# Editing an antibody Fv against a LytTR family regulator

The target was a LytTR family transcriptional regulator from Fibrella rubiginis.

Target sequence: MPKQGQQQLAVSELVYLRSEGNYTWLFWTNGQQTLLPRTLKYVEAKLPANAFVRLHRHHTVNSSHVVGVCQKVTGLVVRLSNGQSLVVARRRRSQILKQFQSLYERLENRP

Starting Fv, numbered sequentially along each chain: VH: QVQLQQSGPELVRPGVSVKISCKGSGYTFTDYHIHWVKQSHAESLEWIGVIETDDGETNYNQKFKDKATMTVDISSSTAYLELARLTSEDSAIYYCARESPDETIIDYWGQGTLVTVSS VL: DIVMTQTPKFLLVSAGDKVTITCKASQSLIKWITWYQQKPGQSPKLLIYYTSFRHTGVPDRFTGSGYGTDFTFTISTVQAEDLAVYFCQQDLGRTMTFGGGTKVEIK

Here is the predicted structure of the unmutated complex.
């Protein structure tokens, strides 16, 4: 479980993680970013297993910060509470749709 | 600095094929998908398709599926658009553009490649 | 395909004027609309995405709003360097489509 020195940030404040080579960026609700000298896989292993989900080889999100799921022309996209939109890898689309079905934004055949 | 450097202008006769290149530099090529867009005139942009640069998977606009072939060469960080059996209606500027995975938006465009089909 | 109807097609304005461009979609986009600027001789440049988010480095005189099928792009105080064609774009249907463009000229 990653921690911030004397300021312990709760895992609930962690929005998503992004890999950068052998490093992992952590994105927090307060807008801060933390760089850890650990792989995304290593950091994931330290997080609650049911609270985070891998979207892409580079992205893992906190499920509690997912506010929408939308099918775009290039694939499935997850919208986060911090305003970001992240792509879902093709092989993970059915899993993500199933997990976040209640948040799915239907566009076709409206009204 | 991010660059998408496209190959130069093509002047070709009807019925031949042309292959346009788009070399990405200043970023990790396989992290960004590549879109291709046709501009026939100043107010006419048409999406040709998108290619996933890490595995070569494609999604084509149905209008272009028998006209265009998109490929990538990861080792050279280059995307390609091949246009088959050209007619005068294919005369246009063709752009490559990269899609950011963090925002799922097209955040950078190549300079464009002019294709002129003359009889 | 989702049809993007962009109006007006042409504006001739003075520096300092407010420019308003409207884009209507044939199906709801919710908020998934993007706006581009294309200056003469240049490739398109991203200005605004997801209705109202400005891309990095875009001046705050460029704004966007809307929901569903009706979207608006505004230049609050147009400047000489804003001479360009502006396009709306959607990427939610089976095919990415663009509006027909709005040519903005400064007199």
């Amino acid at each position: 479980m990653p921690k911030q020195g004397q300021q312990q940030l709760a895992v609930s404040e962690l929005v998503y993680l992004r890999s950068e080579g052998n490093y992992t960026w952590l994105f927090w609700t307060n807008g801060q970013q933390t760089l850890l000298p650990r792989t995304l896989k290593y950091v994931e292993a330290k997080l609650p297993a049911n609270a985070f989900v891998r979207l892409h080889r580079h992205h893992t999100v906190n499920s509690s910060h997912v506010v929408g799921v939308c099918q775009k022309v290039t694939g499935l996209v997850v919208r986060l509470s911090n305003g970001q939109s992240l792509v879902v890898a093709r092989r993970r689309r059915s899993q993500i749709l199933k997990q976040f079905q209640s948040l799915y934004e239907r566009l076709e055949n409206r009204p | 600095q991010v660059q998408l450097q496209q190959s130069g202008p093509e002047l070709v006769r009807p019925g031949v094929s042309v292959k346009i290149s788009c070399k990405g530099s200043g970023y990790t090529f396989t992290d960004y998908h590549i879109h291709w867009v046709k501009q026939s005139h100043a107010e006419s942009l048409e999406w040709i398709g998108v290619i996933e640069t890490d595995d070569g998977e494609t999604n084509y606009n149905q209008k272009f599926k028998d006209k265009a072939t998109m490929t990538v060469d990861i080792s050279s960080s280059t995307a390609y658009l091949e246009l088959a059996r050209l007619t005068s209606e294919d005369s246009a500027i063709y752009y490559c553009a990269r899609e950011s995975p963090d925002e799922t938006i097209i955040d950078y465009w190549g300079q464009g490649t002019l294709v002129t089909v003359s009889s | 395909d989702i049809v993007m109807t962009q109006t007006p097609k042409f504006l001739l304005v003075s520096a300092g004027d407010k420019v308003t461009i409207t884009c209507k979609a044939s199906q709801s986009l919710i908020k998934w609309i993007t706006w581009y600027q294309q200056k003469p001789g240049q490739s398109p440049k991203l200005l605004i995405y997801y209705t109202s988010f400005r891309h990095t480095g875009v001046p705050d005189r460029f704004t966007g709003s809307g929901y569903g099928t009706d979207f608006t792009f505004t230049i609050s105080t147009v400047q000489a360097e804003d001479l360009a064609v502006y396009f709306c774009q959607q990427d939610l249907g089976r095919t990415m489509t663009f509006g027909g463009g709005t040519k903005v000229e400064i007199k």

Every structure and effect on binding here was a computational prediction, not a measurement.

## Heavy-chain Asp31 to Ser, light-chain Trp32 to Phe and Tyr50 to Arg

This triple edit gave a weaker predicted binder than the start, which remained the working design. Asp31 had engaged target Arg57 and His58, while Trp32 and Tyr50 both lay against target Arg79. No reliable pose emerged, and no single edit could be blamed.

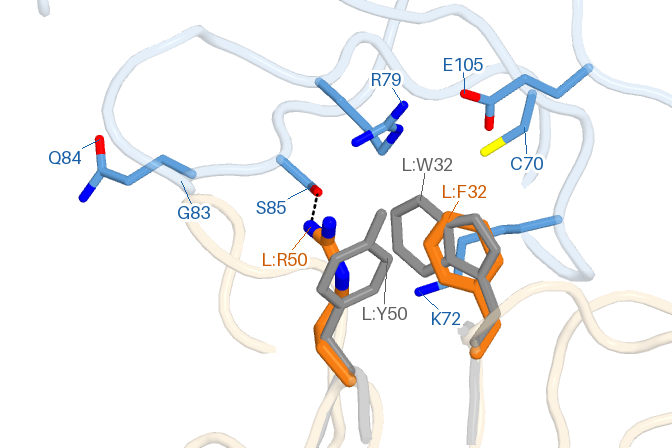
Light-chain Trp32 to Phe and Tyr50 to Arg near target Lys72 and Arg79, with old side chains gray, new ones orange and target residues blue. These views use one predicted model apiece and draw its polar contacts as dashes; the text counts only contacts that most of the models share.

## Heavy-chain Glu52 to Arg

The Arg52 design was predicted to bind less tightly and was dropped. In CDR-H2, Glu52 had formed salt bridges with target Arg90 and Arg93. The new pose was uncertain, but repulsion between positive charges was a likely cause.

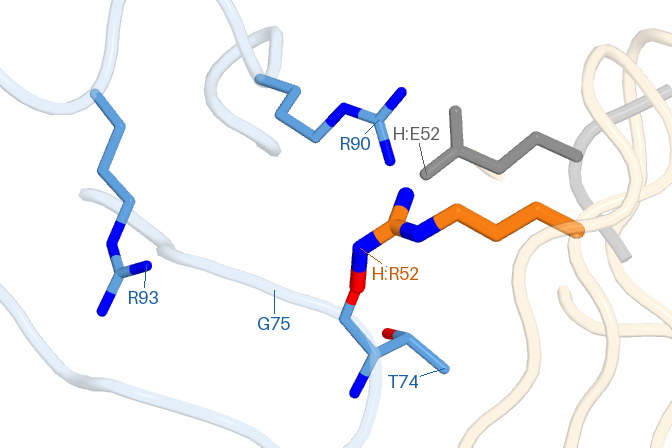
Heavy-chain Glu52 to Arg near target Arg90 and Arg93.

## Light-chain Ile30 to Val

With Val30 in CDR-L1, the modelled grip was about the same, so Ile stayed. Packing against target Glu105 gave way to a glancing contact with target Leu107, and light-chain Leu92 came off target Lys72.

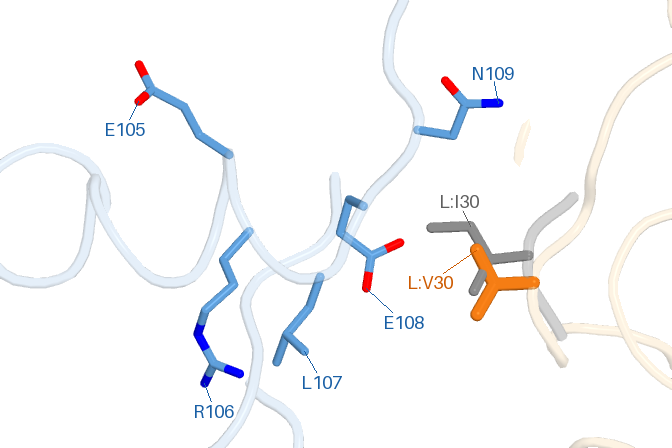
Light-chain Ile30 to Val near target Glu105 and Leu107.

## Light-chain Leu29 to Phe

Phe29 was a probable impairment in the prediction and was discarded. Leu29 had no persistent target contact and the variant could not be placed reliably, so contacts did not explain this result.

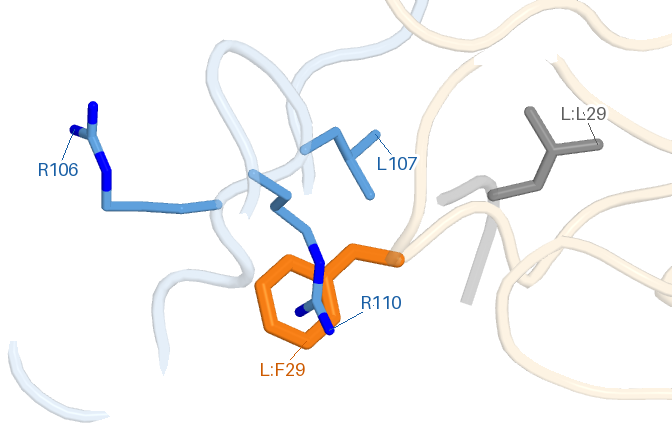
Light-chain Leu29 to Phe, overlaid on the earlier pose, near target Arg106, Leu107 and Arg110.

## Heavy-chain Thr104 to Tyr, light-chain Ile30 to Arg

For Tyr104 with Arg30, computed binding worsened, and neither was kept. In CDR-H3, Thr104 had hydrogen-bonded to target Lys72 and nestled against Val77, Leu86 and Val87. Tyrosine may have been too bulky, though the second edit and an unresolved pose left that open.

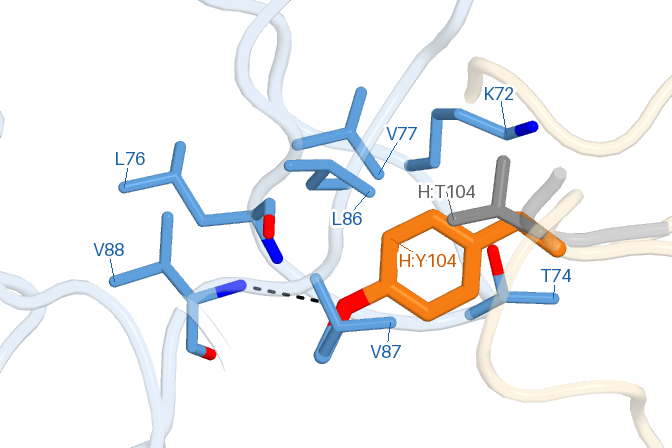
Heavy-chain Thr104 to Tyr near target Lys72, Val77, Leu86 and Val87.

## Heavy-chain Glu52 to Tyr and Glu99 to Met

With both edits, affinity was expected to hold steady, and the working design stood. Tyr52 traded its salt bridges for packing on target Arg90, while Met99 touched target Thr74 without the old hydrogen bond. Heavy-chain Asn59 and Asp102 also lost hydrogen bonds, but heavy-chain Asp54 picked up a salt bridge to Arg90, perhaps compensating.

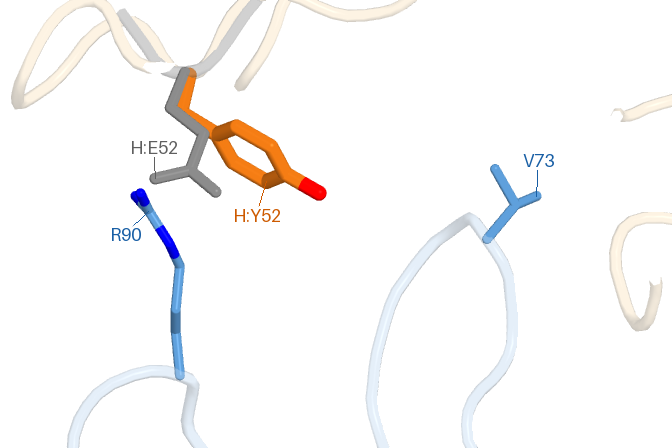
Heavy-chain Glu52 to Tyr near target Val73 and Arg90, with the old binder overlaid on the new pose.

## Heavy-chain Glu99 to Trp

Trp99 gave a stronger predicted binder, which became the working design. In CDR-H3, Glu99 had hydrogen-bonded to target Thr74. Tryptophan gave up that bond but covered both Thr74 and Val87, while heavy-chain Pro101 and Thr104 gained packing on target Val87 and Ser85, respectively. A broad ring apparently suited this fairly nonpolar patch better than a charge.

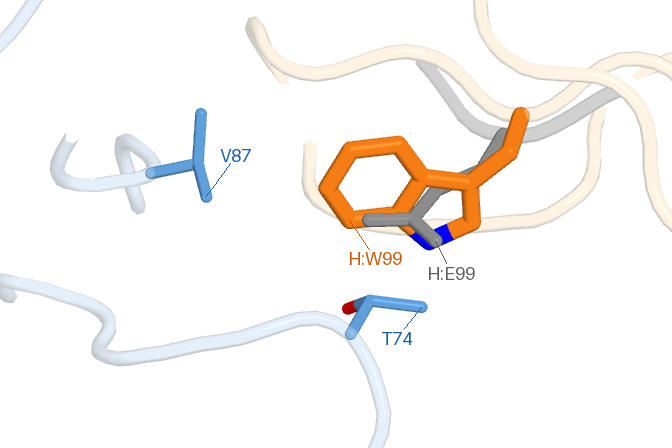
Heavy-chain Glu99 to Trp near target Thr74 and Val87.

## Heavy-chain Asp102 to Thr

The Thr102 design was predicted to bind about as tightly as the working design and was not adopted. It exchanged a salt bridge to target Arg18 and a hydrogen bond to His59 for a backbone hydrogen bond to Gln84 and packing on Leu86. Heavy-chain Thr104 also lost its hydrogen bonds to target Lys72. Gains and losses seemingly cancelled.

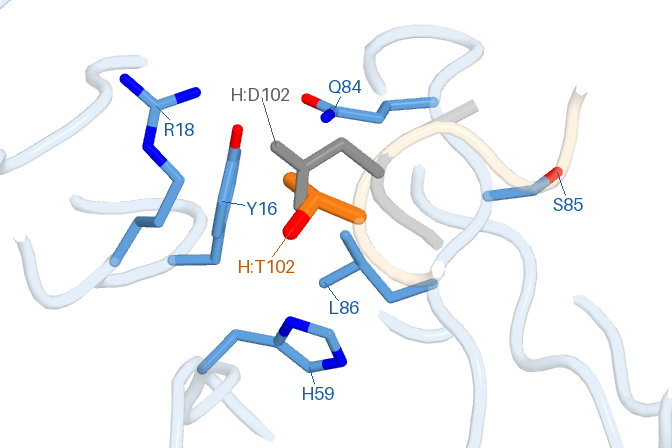
Heavy-chain Asp102 to Thr near target Arg18, His59, Gln84 and Leu86.

## Light-chain Tyr50 to Thr

With Thr50 in CDR-L2, the modelled grip was worse, so Tyr stayed. Tyrosine had both lain against target Arg79 and hydrogen-bonded to it, whereas threonine, probably too short, made no lasting contact. Heavy-chain Asp54 also lost a salt bridge to target Arg57.

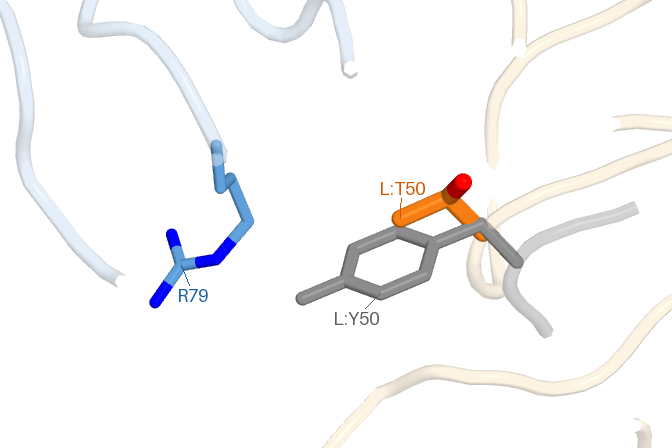
Light-chain Tyr50 to Thr near target Arg79.

## Heavy-chain Thr30 to Arg

Arg30 was computed to be a probable wash and was left out. In CDR-H1, Thr30 had made a backbone hydrogen bond to target Arg57. The edit instead put two positive charges close together, perhaps tolerated because both side chains could move.

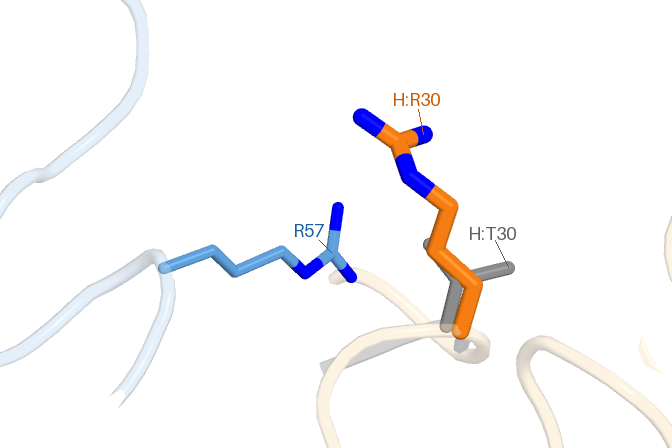
Heavy-chain Thr30 to Arg near target Arg57.

## Light-chain Ile30 to Val, on the heavy-chain Trp99 background

For Val30 in this setting, predicted binding held, and Ile again stayed. Both side chains rested against target Glu105, suggesting that isoleucine's extra carbon added little.

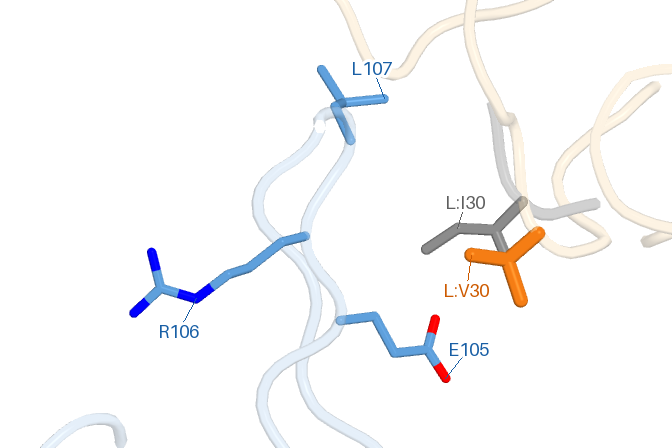
Light-chain Ile30 to Val near target Glu105, Arg106 and Leu107.

## Light-chain Phe53 to Met

With Met53 in CDR-L2, affinity was expected to stay level, and the edit was not kept. Phenylalanine had only grazed target Gly83, so methionine's lack of a stable contact probably cost little.

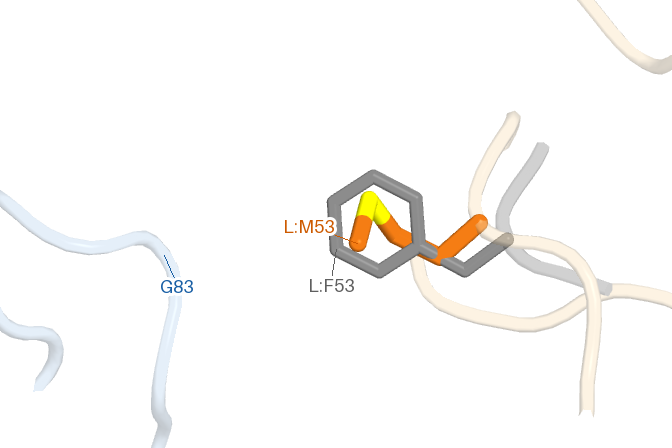
Light-chain Phe53 to Met near target Gly83.

## Light-chain Tyr50 to Phe

Phe50 made a weaker predicted binder than the working design and was rejected. The ring still lay against target Arg79, but the hydrogen bond disappeared with the hydroxyl. Together with the threonine result, this suggested that the bond mattered and packing alone was insufficient.

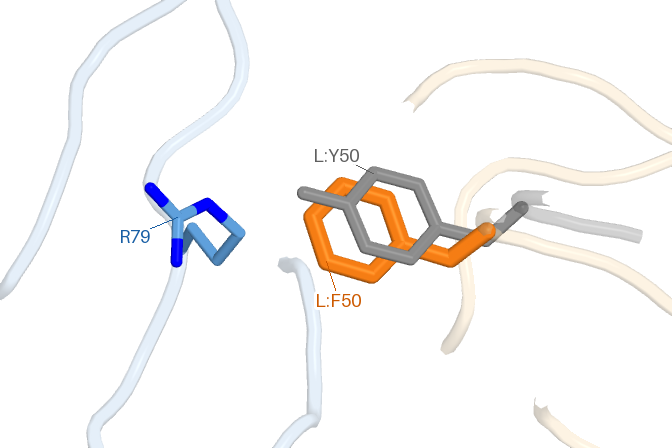
Light-chain Tyr50 to Phe near target Arg79.

## Heavy-chain Thr104 to Ile

The Ile104 design was predicted to bind far less tightly, so Thr stayed. Threonine had hydrogen-bonded to target Lys72 while fitting against Val77, Ser85 and Leu86. Isoleucine yielded no dependable pose, and its extra bulk or missing hydroxyl may have been responsible.

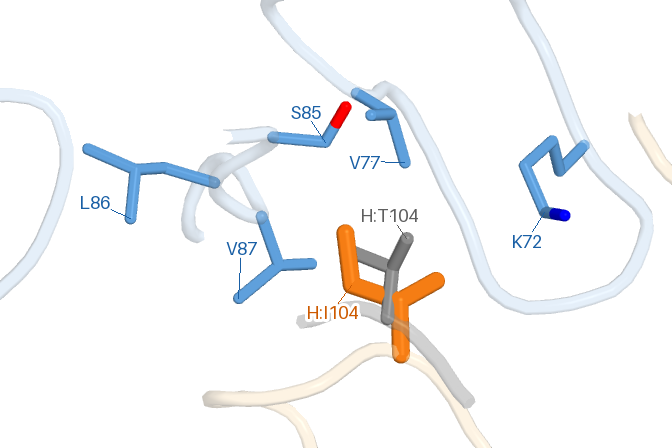
Heavy-chain Thr104 to Ile near target Lys72, Val77, Ser85 and Leu86.

## Heavy-chain Glu52 to Asn and Glu57 to Thr, light-chain Ser28 to Asn

These edits were a large predicted impairment and were dropped. Both glutamates had contacted target Arg90, while Ser28 only brushed target Leu107 and Glu108. Removing two acids beside an arginine plausibly hurt, but the pose was unreliable and no edit was isolated.

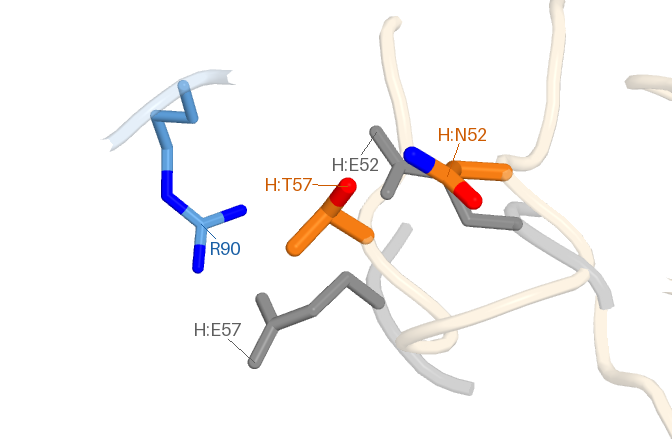
Heavy-chain Glu52 to Asn and Glu57 to Thr near target Arg90.

## Heavy-chain His33 to Phe, light-chain Phe53 to Arg

With this pair, the modelled grip was better, and both entered the working design. In CDR-H1, His33 had lacked a consistent contact, whereas Phe33 packed against target Thr74. Arg53 turned a marginal touch on target Gly83 into packing and a hydrogen bond to its backbone. Either edit could have supplied the gain, which came despite heavy-chain Thr104 losing a hydrogen bond to target Lys72 and light-chain Asp91 losing packing on target Val73.

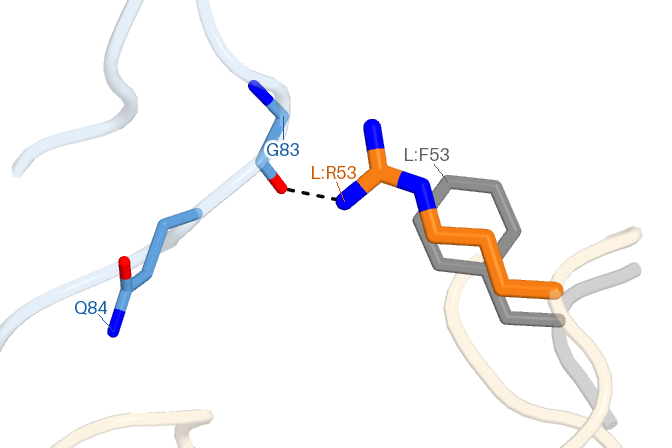
Light-chain Phe53 to Arg near target Gly83 and Gln84.

## Heavy-chain Pro101 to Met, Asp102 to Glu and Thr104 to Ser

For these CDR-H3 edits, computed binding improved, and all were carried forward. Met101 preserved proline's packing and backbone bond with target Val87. Glu102 kept the links to target Arg18 and His59 and added packing on the latter. Ser104 let go of target Leu86, but the backbones of heavy-chain Glu102, Glu103 and Ser104 now all bonded to that of target Ser85.

This pairing with a target strand may have outweighed the bonds lost from heavy-chain Thr30 and Asp31 to target Arg57, and from heavy-chain Asp55 to target Arg90. No single edit could be credited.

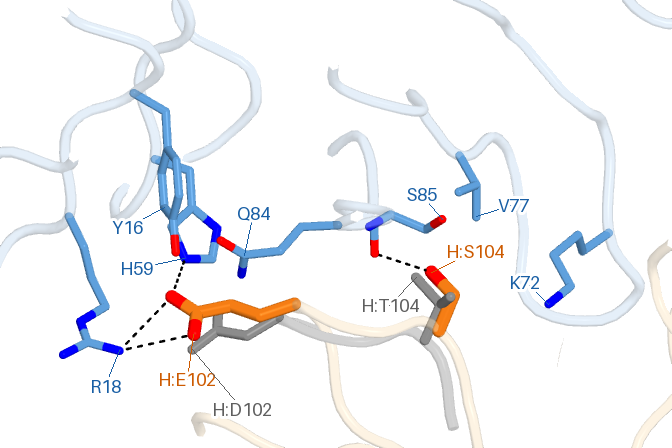
Heavy-chain Asp102 to Glu and Thr104 to Ser near target Arg18, His59 and Ser85.

## Light-chain Met96 to Ala

With Ala96 in CDR-L3, affinity was expected to rise, and the edit was kept. Alanine touched target Val73, as methionine had. Heavy-chain Trp99 gained packing on target Val77, while heavy-chain Ser104 lost its backbone hydrogen bond to target Lys72. The smaller side chain may have given the tryptophan room to settle.

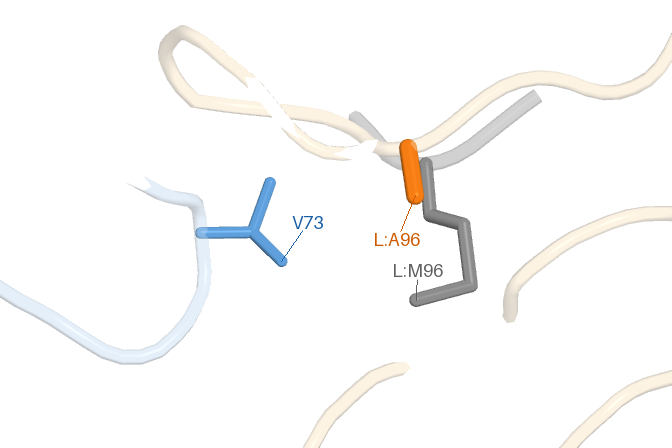
Light-chain Met96 to Ala near target Val73.

## The resulting Fv and the target's preferences

The best design overall carried heavy-chain Phe33, Trp99, Met101, Glu102 and Ser104 with light-chain Arg53 and Ala96. It was predicted to bind far better than the start, through a confidently modelled interface.

Final sequence: VH: QVQLQQSGPELVRPGVSVKISCKGSGYTFTDYFIHWVKQSHAESLEWIGVIETDDGETNYNQKFKDKATMTVDISSSTAYLELARLTSEDSAIYYCARWSMEESIIDYWGQGTLVTVSS VL: DIVMTQTPKFLLVSAGDKVTITCKASQSLIKWITWYQQKPGQSPKLLIYYTSRRHTGVPDRFTGSGYGTDFTFTISTVQAEDLAVYFCQQDLGRTATFGGGTKVEIK

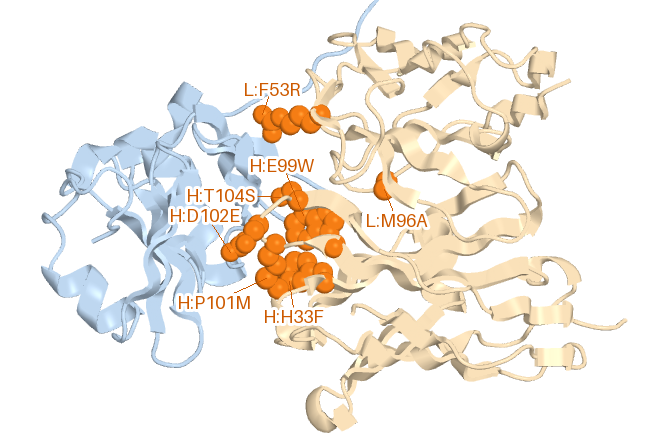
The whole final complex, with the target pale blue, the binder pale orange and side chains changed from the start as orange spheres.

The predictions favored nonpolar cover over target Thr74, Val77 and Val87, supplied by heavy-chain Trp99 and possibly helped by Phe33, with a small light-chain residue 96 against target Val73. They also favored a CDR-H3 backbone paired with target Ser85 and Val87, and a small, hydroxyl-bearing heavy-chain residue 104.

The favored design met target Arg18, Arg57 and the Arg90/Arg93 pair with acids at heavy-chain 102, 54 and 52, respectively, although some salt bridges could be traded for other contacts. On the light chain, the predictions preferred Tyr50, hydroxyl included, against target Arg79. Light-chain Trp32 and Asp91 held target Lys72, and light-chain Arg53 reached the backbone of target Gly83, though none of these three residues had its contribution isolated.

The predictions argued against arginine at heavy-chain 52, larger side chains at heavy-chain 104, phenylalanine at light-chain 29, replacing light-chain Tyr50 and, more tentatively, removing several acids around target Arg90 at once.